The target is a DUF2262 domain-containing protein from Bacillota.

Target sequence: MKKEELLTLWKGKNWENSIGGIYFVSHKFESELHFNFTGYTEEDISSIPYCFMEKLANEINVLDQKAHQIVKDKCSHASTETLDLTDVPLDHNNCNAAVASGYQVGNAPDNQFSFYAKDDNVSKLKLTNVIFDISGCYNVFSLGYYVGEFPAGELYFLVKFDDDFQPDSELIYEIY

Starting minibinder sequence: MPEVSKPFDFGDGVRLRIRGEMNDPRVIAAIELLDDLAELARSMSEDDRRTFAERVAELLSDEFEVDLQYLDR

Backbone model:
């Protein structure tokens, strides 16, 4: 896939191209969507079929819904499993297992973990990133969701997808 | 407690990833040290950088879950 085809498809202006990879912001939607191609060169991008990225663009809203279901299921499962967390106060205001008890993990505005503590609040989770990693550590790609500030950086939820656009059920917690 | 992941760019596609509990002060301290070590590694030659990264990963692996990756060829 050529640079200009990729940017046109996602309504990006230009990309940043460095040793760390390729990055651009898409203006295809109301909110900015950040594309991270970690470890990719321009040659690596050229190997991506246009039809794959076109399908991703056409299905992105469906994929976002699938990712929300993964987060919602994880929060529901964490509530059940937190019965095994003896010293953690039971608090349904936070969707993360360790933080689902209402503990704030930093000075994040509006305490992002308590924001997702209720099932309804998971639907308010905004897609912020589409991430391709040359190592394959996120399967084919992942959808990323900024959660908030953490002591060591910014916390994201990541949901991995395969080449059939099916999500992995494991929710990834990553700090950048 | 959830397990978080943090990658560190050592330069030229050398990446070290640490995993640990979100609220573990030992993990937080290791992350702060790794920030400094990654910055140092980025000033090294390619061969020195890889040797350094491998040594760092070896030293940390007794106490932490670390994963050394090479993103370039």
């Amino acid at each position: 896939m050529k640079k200009e085809e990729l940017l046109t498809l996602w309504k990006g202006k230009n990309w940043e191209n460095s040793i760390g990879g390729i990055y651009f912001v898409s203006h295809k939607f109301e909110s900015e969507l950040h594309f991270n191609f970690t470890g990719y060169t321009e040659e690596d991008i050229s190997s991506i079929p246009y039809c794959f990225m076109e399908k991703l663009a056409n299905e992105i809203n469906v994929l976002d819904q699938k990712a929300h279901q993964i987060v919602k299921d994880k929060c529901s499962h964490a509530s059940t499993e937190t019965l095994d967390l003896t010293d953690v106060p039971l608090d349904h205001n936070n969707c993360n297992a360790a933080v689902a008890s209402g503990y704030q993990v930093g000075n994040a505005p509006d305490n992002q973990f308590s924001f997702y503590a209720k099932d309804d609040n998971v639907s308010k989770l905004k897609l912020t990133n589409v991430i391709f990693d040359i190592s394959g550590c996120y399967n084919v790609f992942s959808l990323g969701y900024y959660v908030g500030e953490f002591p060591a950086g910014e916390l994201y939820f990541l949901v991995k997808f395969d080449d059939d656009f099916q999500p992995d059920s494991e929710l990834i917690y990553e700090i950048y | 407690m959830p397990e978080v992941s943090k990658p560190f760019d050592f330069g030229d596609g050398v990446r070290l990833r640490i995993r640990g509990e979100m609220n573990d002060p030992r993990v937080i301290a290791a992350i702060e040290l790794l920030d400094d070590l990654a910055e140092l590694a980025r000033s090294m030659s390619e061969d020195d950088r890889r040797t350094f990264a491998e040594r760092v990963a070896e030293l940390l692996s007794d106490e932490f879950e670390v994963d050394l990756q090479y993103l370039d060829r």

None of these binders has been made or tested, and all structures and binding effects are predictions.

## Variant 1: D12Y and R15T

With D12Y and R15T in the binder, the design ranks far worse than the start. Binder R15, on the second strand, originally forms a salt bridge with target D133 and a hydrogen bond to target S135, while loop residue D12 only grazes target I19. The variant has no reliably modelled binding position. Threonine lacks arginine's reach and charge, a plausible cause, but the two replacements cannot be judged separately.

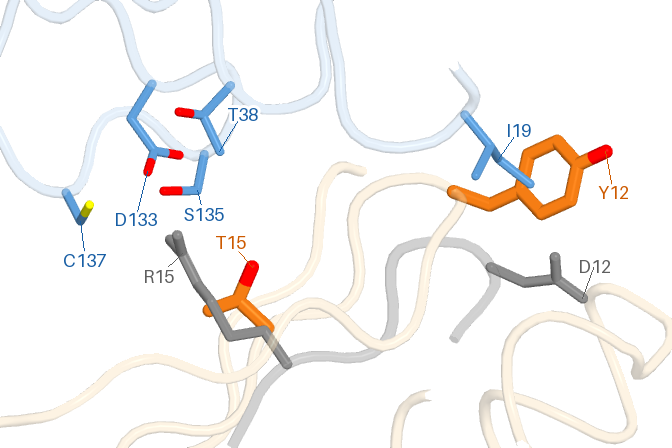
R15T and D12Y near target I19, T38, D133, S135 and C137, with old side chains gray, new ones orange and target residues blue. The close-ups each come from a single predicted structure, whose polar contacts are dashed; some don't hold up in repeat predictions, and the text doesn't count them.

## Variant 2: A29Q and D72P

The modelled interface improves with A29Q and D72P, and this variant becomes the current lead. Binder position 29, in the first helix, makes no lasting contact with the target before or after. In the C-terminal loop, P72 rests against target S135, which D72 did not.

The binder settles a little differently. Its S5 gains a hydrogen bond to target E174, its R15 loses the one to target S135, and its L71 moves from target I134 to C137. Proline may help by stiffening the tail, although neither replacement is tried alone.

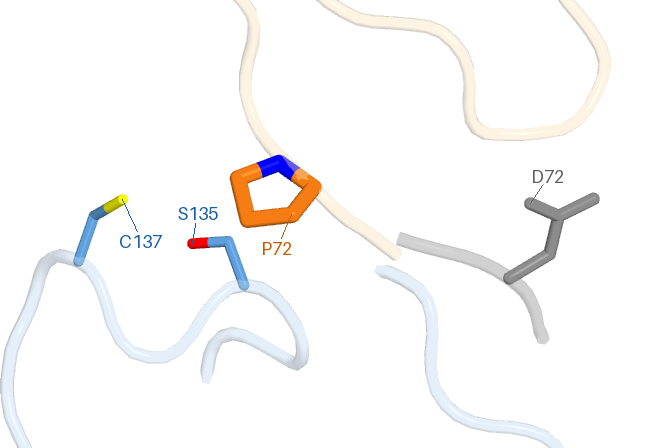
D72P near target S135 and C137, with the old binder laid onto the new pose.

## Variant 3: S5H and E32L

Adding S5H and E32L makes predicted affinity fall steeply. Binder S5, on the first strand, pairs with target Y173 and I175 through backbone hydrogen bonds, and also bonds to E174. Histidine keeps the pairing but exchanges the E174 bond for contact with target I172. In the first helix, L32 reaches target A152, where E32 had no consistent partner. The added nonpolar contact is not enough to offset whatever the pair costs.

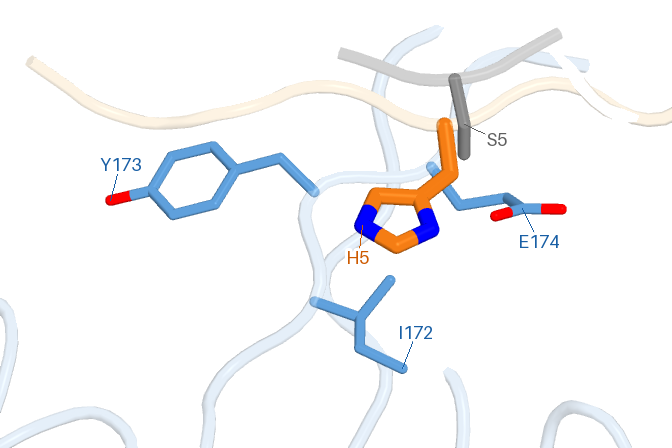
S5H beside target I172, Y173 and E174.

## Variant 4: I31M

The single replacement I31M ranks better and is carried forward in the current lead. Binder I31, in the first helix, touched target A152 in the starting design but no longer does so consistently after variant 2. Methionine restores that contact, perhaps because its longer, flexible side chain spans the gap more easily.

As the binder repositions, its I28 meets target P151, its L71 returns to target I134, and its R15 regains the hydrogen bond to target S135. Binder R17 loses its hold on target Y138.

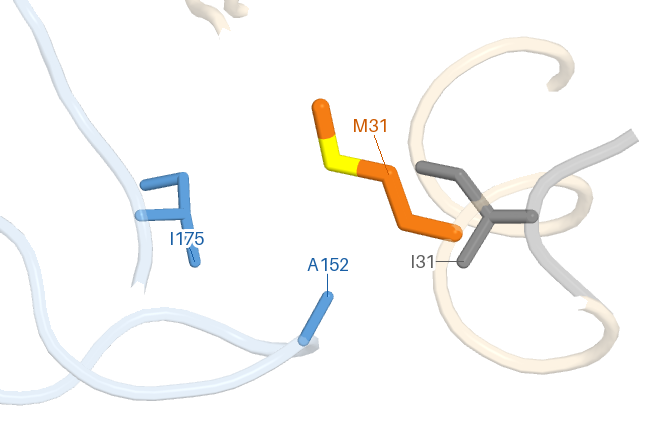
I31M beside target A152 and I175.

## Variant 5: S5H

On its own, S5H makes the modelled interface deteriorate sharply. Binder H5 still pairs with the backbone of target Y173 and I175, and it leans on I172, but serine's hydrogen bond to E174 is gone. The likely reading is that a bulky ring suits this stretch of paired strand less well than a small hydroxyl side chain.

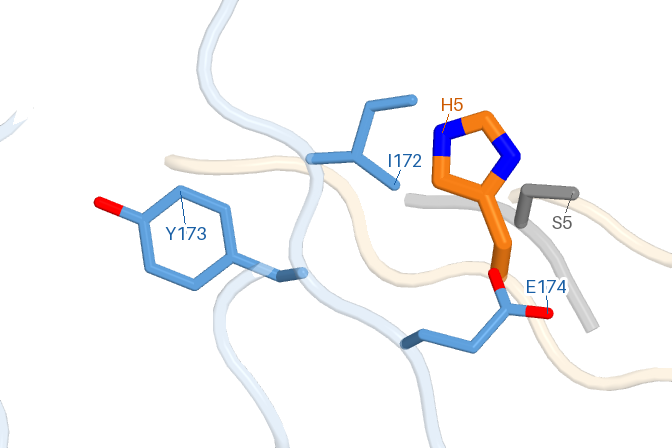
S5H with target I172, Y173 and E174.

## Variant 6: M1P and E3K

Predicted affinity drops far below that of the current lead with M1P and E3K. Binder M1 has no regular partner on the target, and E3, on the first strand, only brushes target Y173. The variant cannot be placed on the target with confidence. Such sparse contacts do not explain so large a loss.

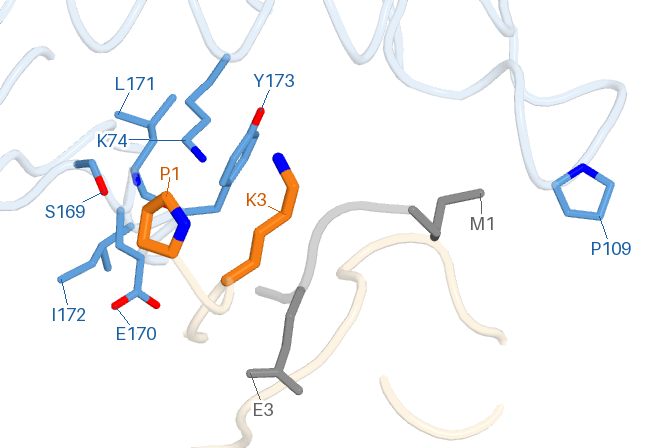
M1P and E3K laid onto the earlier design's pose, with target K74, P109 and S169 through Y173.

## Variant 7: S5H and P7T

Combining S5H with P7T gives a design that ranks much worse. Binder H5 again trades the bond to target E174 for contact with I172. Further along the strand, binder P7 lies against target E174 and Y176, whereas T7 only skims Y138 and E174. Since S5H alone is already costly, this variant cannot show what P7T contributes.

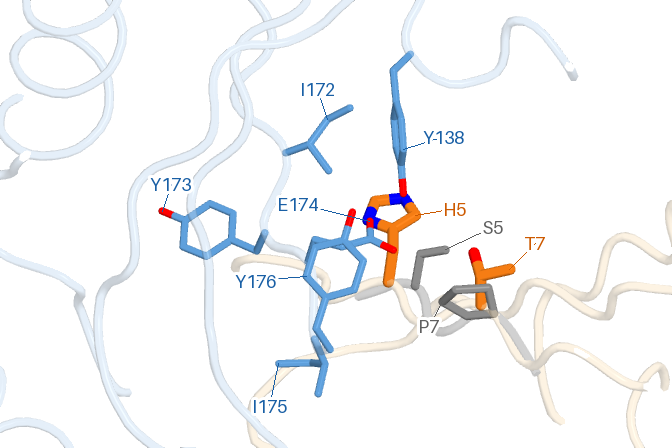
S5H and P7T beside target Y138 and I172 through Y176.

## Variant 8: R19E

R19E causes a large fall in predicted affinity. Binder R19 sits on the second strand without a stable target contact, yet with glutamate there no dependable complex emerges. The contacts offer no explanation. Reversing the charge might disturb the binder's own sheet or its longer-range attraction to the target.

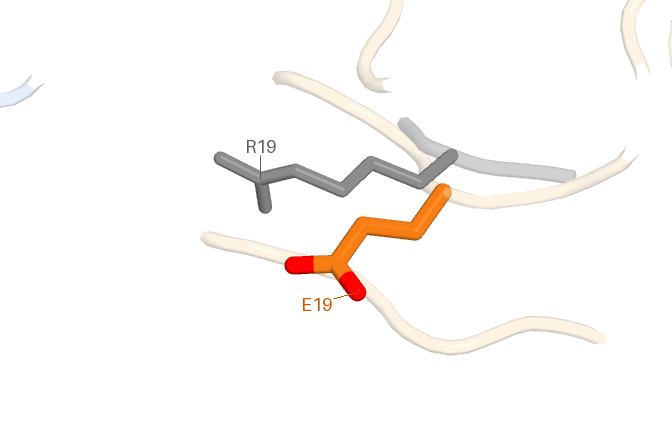
R19E laid onto the earlier design's pose, with no target residue close enough to be drawn.

## Variant 9: S5H and D62R

The modelled interface deteriorates greatly under S5H and D62R. Binder H5 behaves as before, and position 62, in the second helix, engages the target as neither aspartate nor arginine. The binder moves, breaking the hydrogen bond from its R15 to target S135 and the salt bridge from its R17 to target E174. S5H could account for the outcome, leaving the effect of D62R unknown.

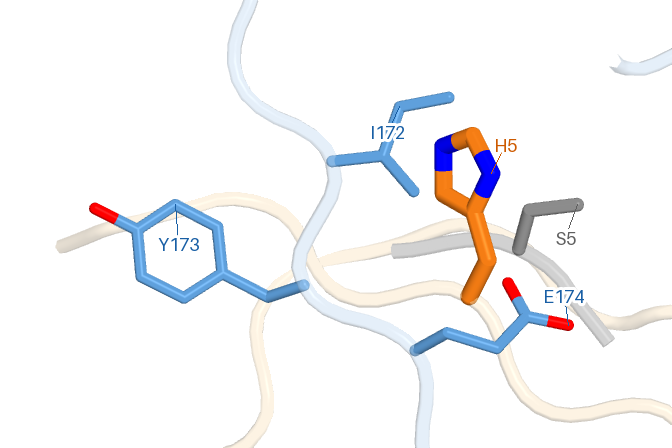
S5H next to target I172, Y173 and E174.

## Variant 10: M1P and S43Q

Together, M1P and S43Q rank far below the current lead. Binder P1 makes glancing contact with target Q112, while position 43, in the first helix, remains without a target partner. The visible losses lie elsewhere: binder R15, M22 and I28 let go of target S135, F150 and P151, respectively. Why the binder moves, and which replacement is responsible, is unclear.

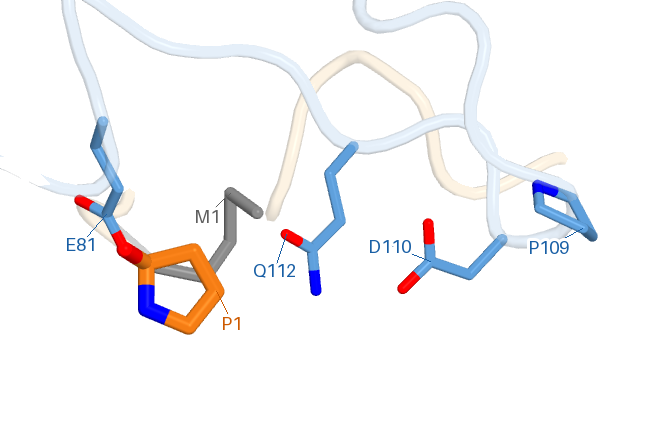
M1P near target E81, P109, D110 and Q112.

## Variant 11: P7T

With P7T alone, predicted affinity falls a long way. The binder's proline fits against target E174 and Y176, but threonine loses Y176 and only lightly touches Y138, E174 and I175. Binder R17 recovers its contacts with target Y138 without making up the difference. Proline's ring probably supplies both a nonpolar surface for the target's tyrosine and a fixed backbone shape.

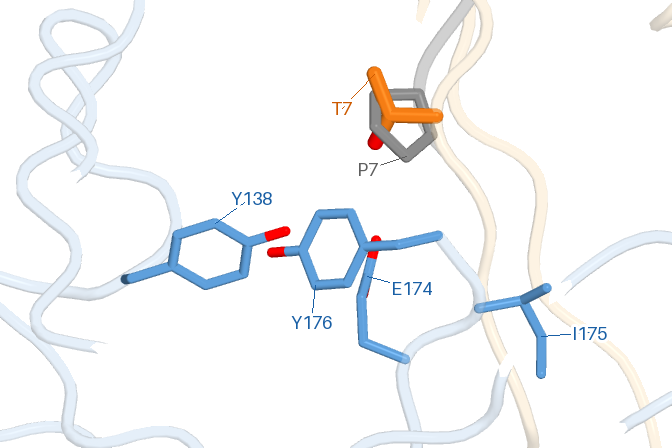
P7T beside target Y138, E174, I175 and Y176.

## Variant 12: S5H and T51A

The pairing of S5H with T51A ranks considerably worse than the current lead. Binder position 51, in the second helix, has no persistent target contact in either form. H5 once more touches target I172 and forgoes the E174 bond, so the result probably reflects the histidine and says little about T51A.

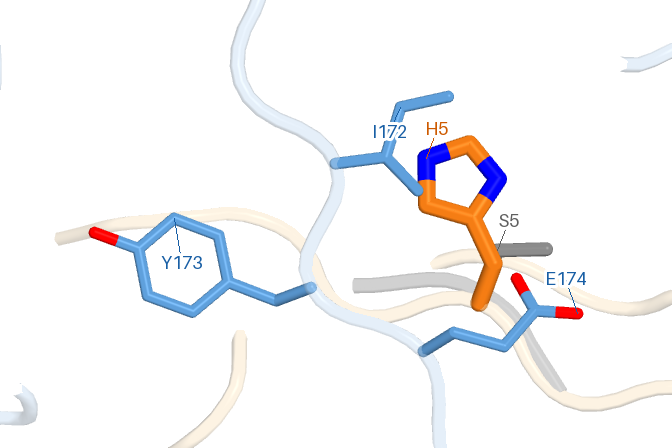
S5H alongside target I172, Y173 and E174.

## Variant 13: E3K and D12H

When E3K accompanies D12H, the modelled interface deteriorates severely. The binder adopts a different arrangement, in which its K3 forms a salt bridge with target E16 and lies against target Y23, instead of brushing Y173 as E3 did. Binder H12 loses aspartate's faint contact with target I19. The lysine may favor a competing placement, though its role is not isolated.

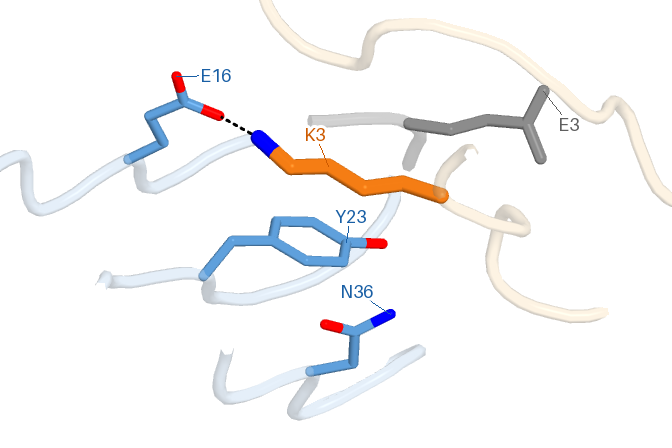
E3K near target E16, Y23 and N36, with the old binder laid onto the new pose.

## Variant 14: D24H

D24H lowers predicted affinity. Neither side chain at this binder loop position holds on to the target, but the binder shifts, and its nearby M22 and I28 lose target F150 and P151. Its R15 also gives up the bond to target S135. The aspartate may help shape the loop that presents these nonpolar side chains.

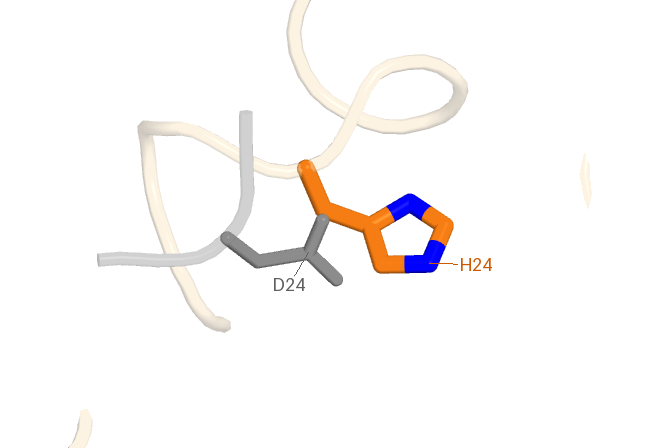
D24H, with no target residue close enough to be drawn.

## Variant 15: S5T

The conservative replacement S5T ranks worse, though by less than S5H. Binder T5 retains both the backbone pairing with target Y173 and I175 and the hydrogen bond to E174, so lost contacts do not explain the decline. Taken with the histidine result, it suggests that size matters here, and that even an extra methyl group is unwelcome.

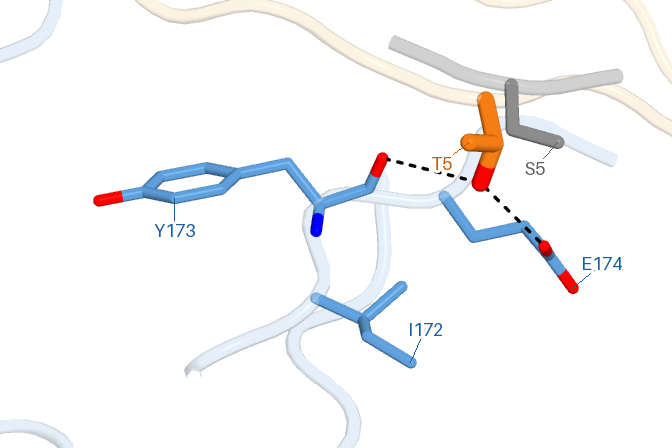
S5T beside target I172, Y173 and E174.

## Variant 16: M22N

Predicted affinity falls heavily with M22N. Binder M22 extends from a loop onto target F150 and L155, and with asparagine in its place the binding position becomes uncertain. A shorter, polar side chain is presumably unable to cover this hydrophobic patch.

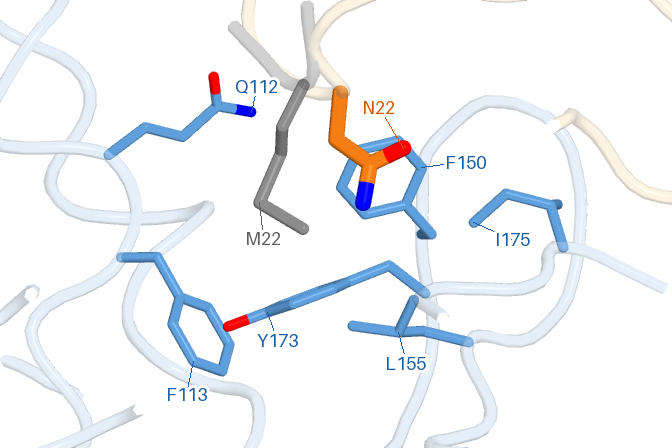
M22N laid onto the earlier design's pose, with target Q112, F113, F150, L155, Y173 and I175.

## What the predictions favor

The best design is variant 4, which carries A29Q, I31M and D72P. It ranks far better than the start and has a confidently modelled interface.

Final sequence: MPEVSKPFDFGDGVRLRIRGEMNDPRVIQAMELLDDLAELARSMSEDDRRTFAERVAELLSDEFEVDLQYLPR

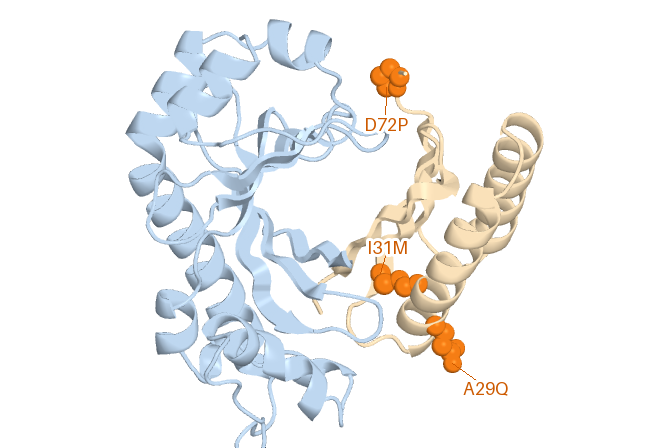
The whole final complex, with the target pale blue, the binder pale orange and side chains that differ from the start as orange spheres.

The predictions favor a binder strand paired with the backbone of target Y173 and I175. On that strand, they prefer a small serine at position 5, bonded to target E174, and proline at position 7, against target Y176. Beside it, a long nonpolar side chain at binder position 22 covers target F150 and L155, while binder I28 meets target F150 and P151, and binder M31 reaches target A152.

Binder R15 and R17 supply positive charges for target D133 and E174, and the tail's L71 and P72 rest on target I134, although none of these residues is varied alone.

The changes to avoid are added bulk at binder position 5, threonine at 7 and a short polar side chain at 22. Binder R19 and D24 are also best kept, since replacing either lowers predicted affinity even though neither has a lasting contact with the target.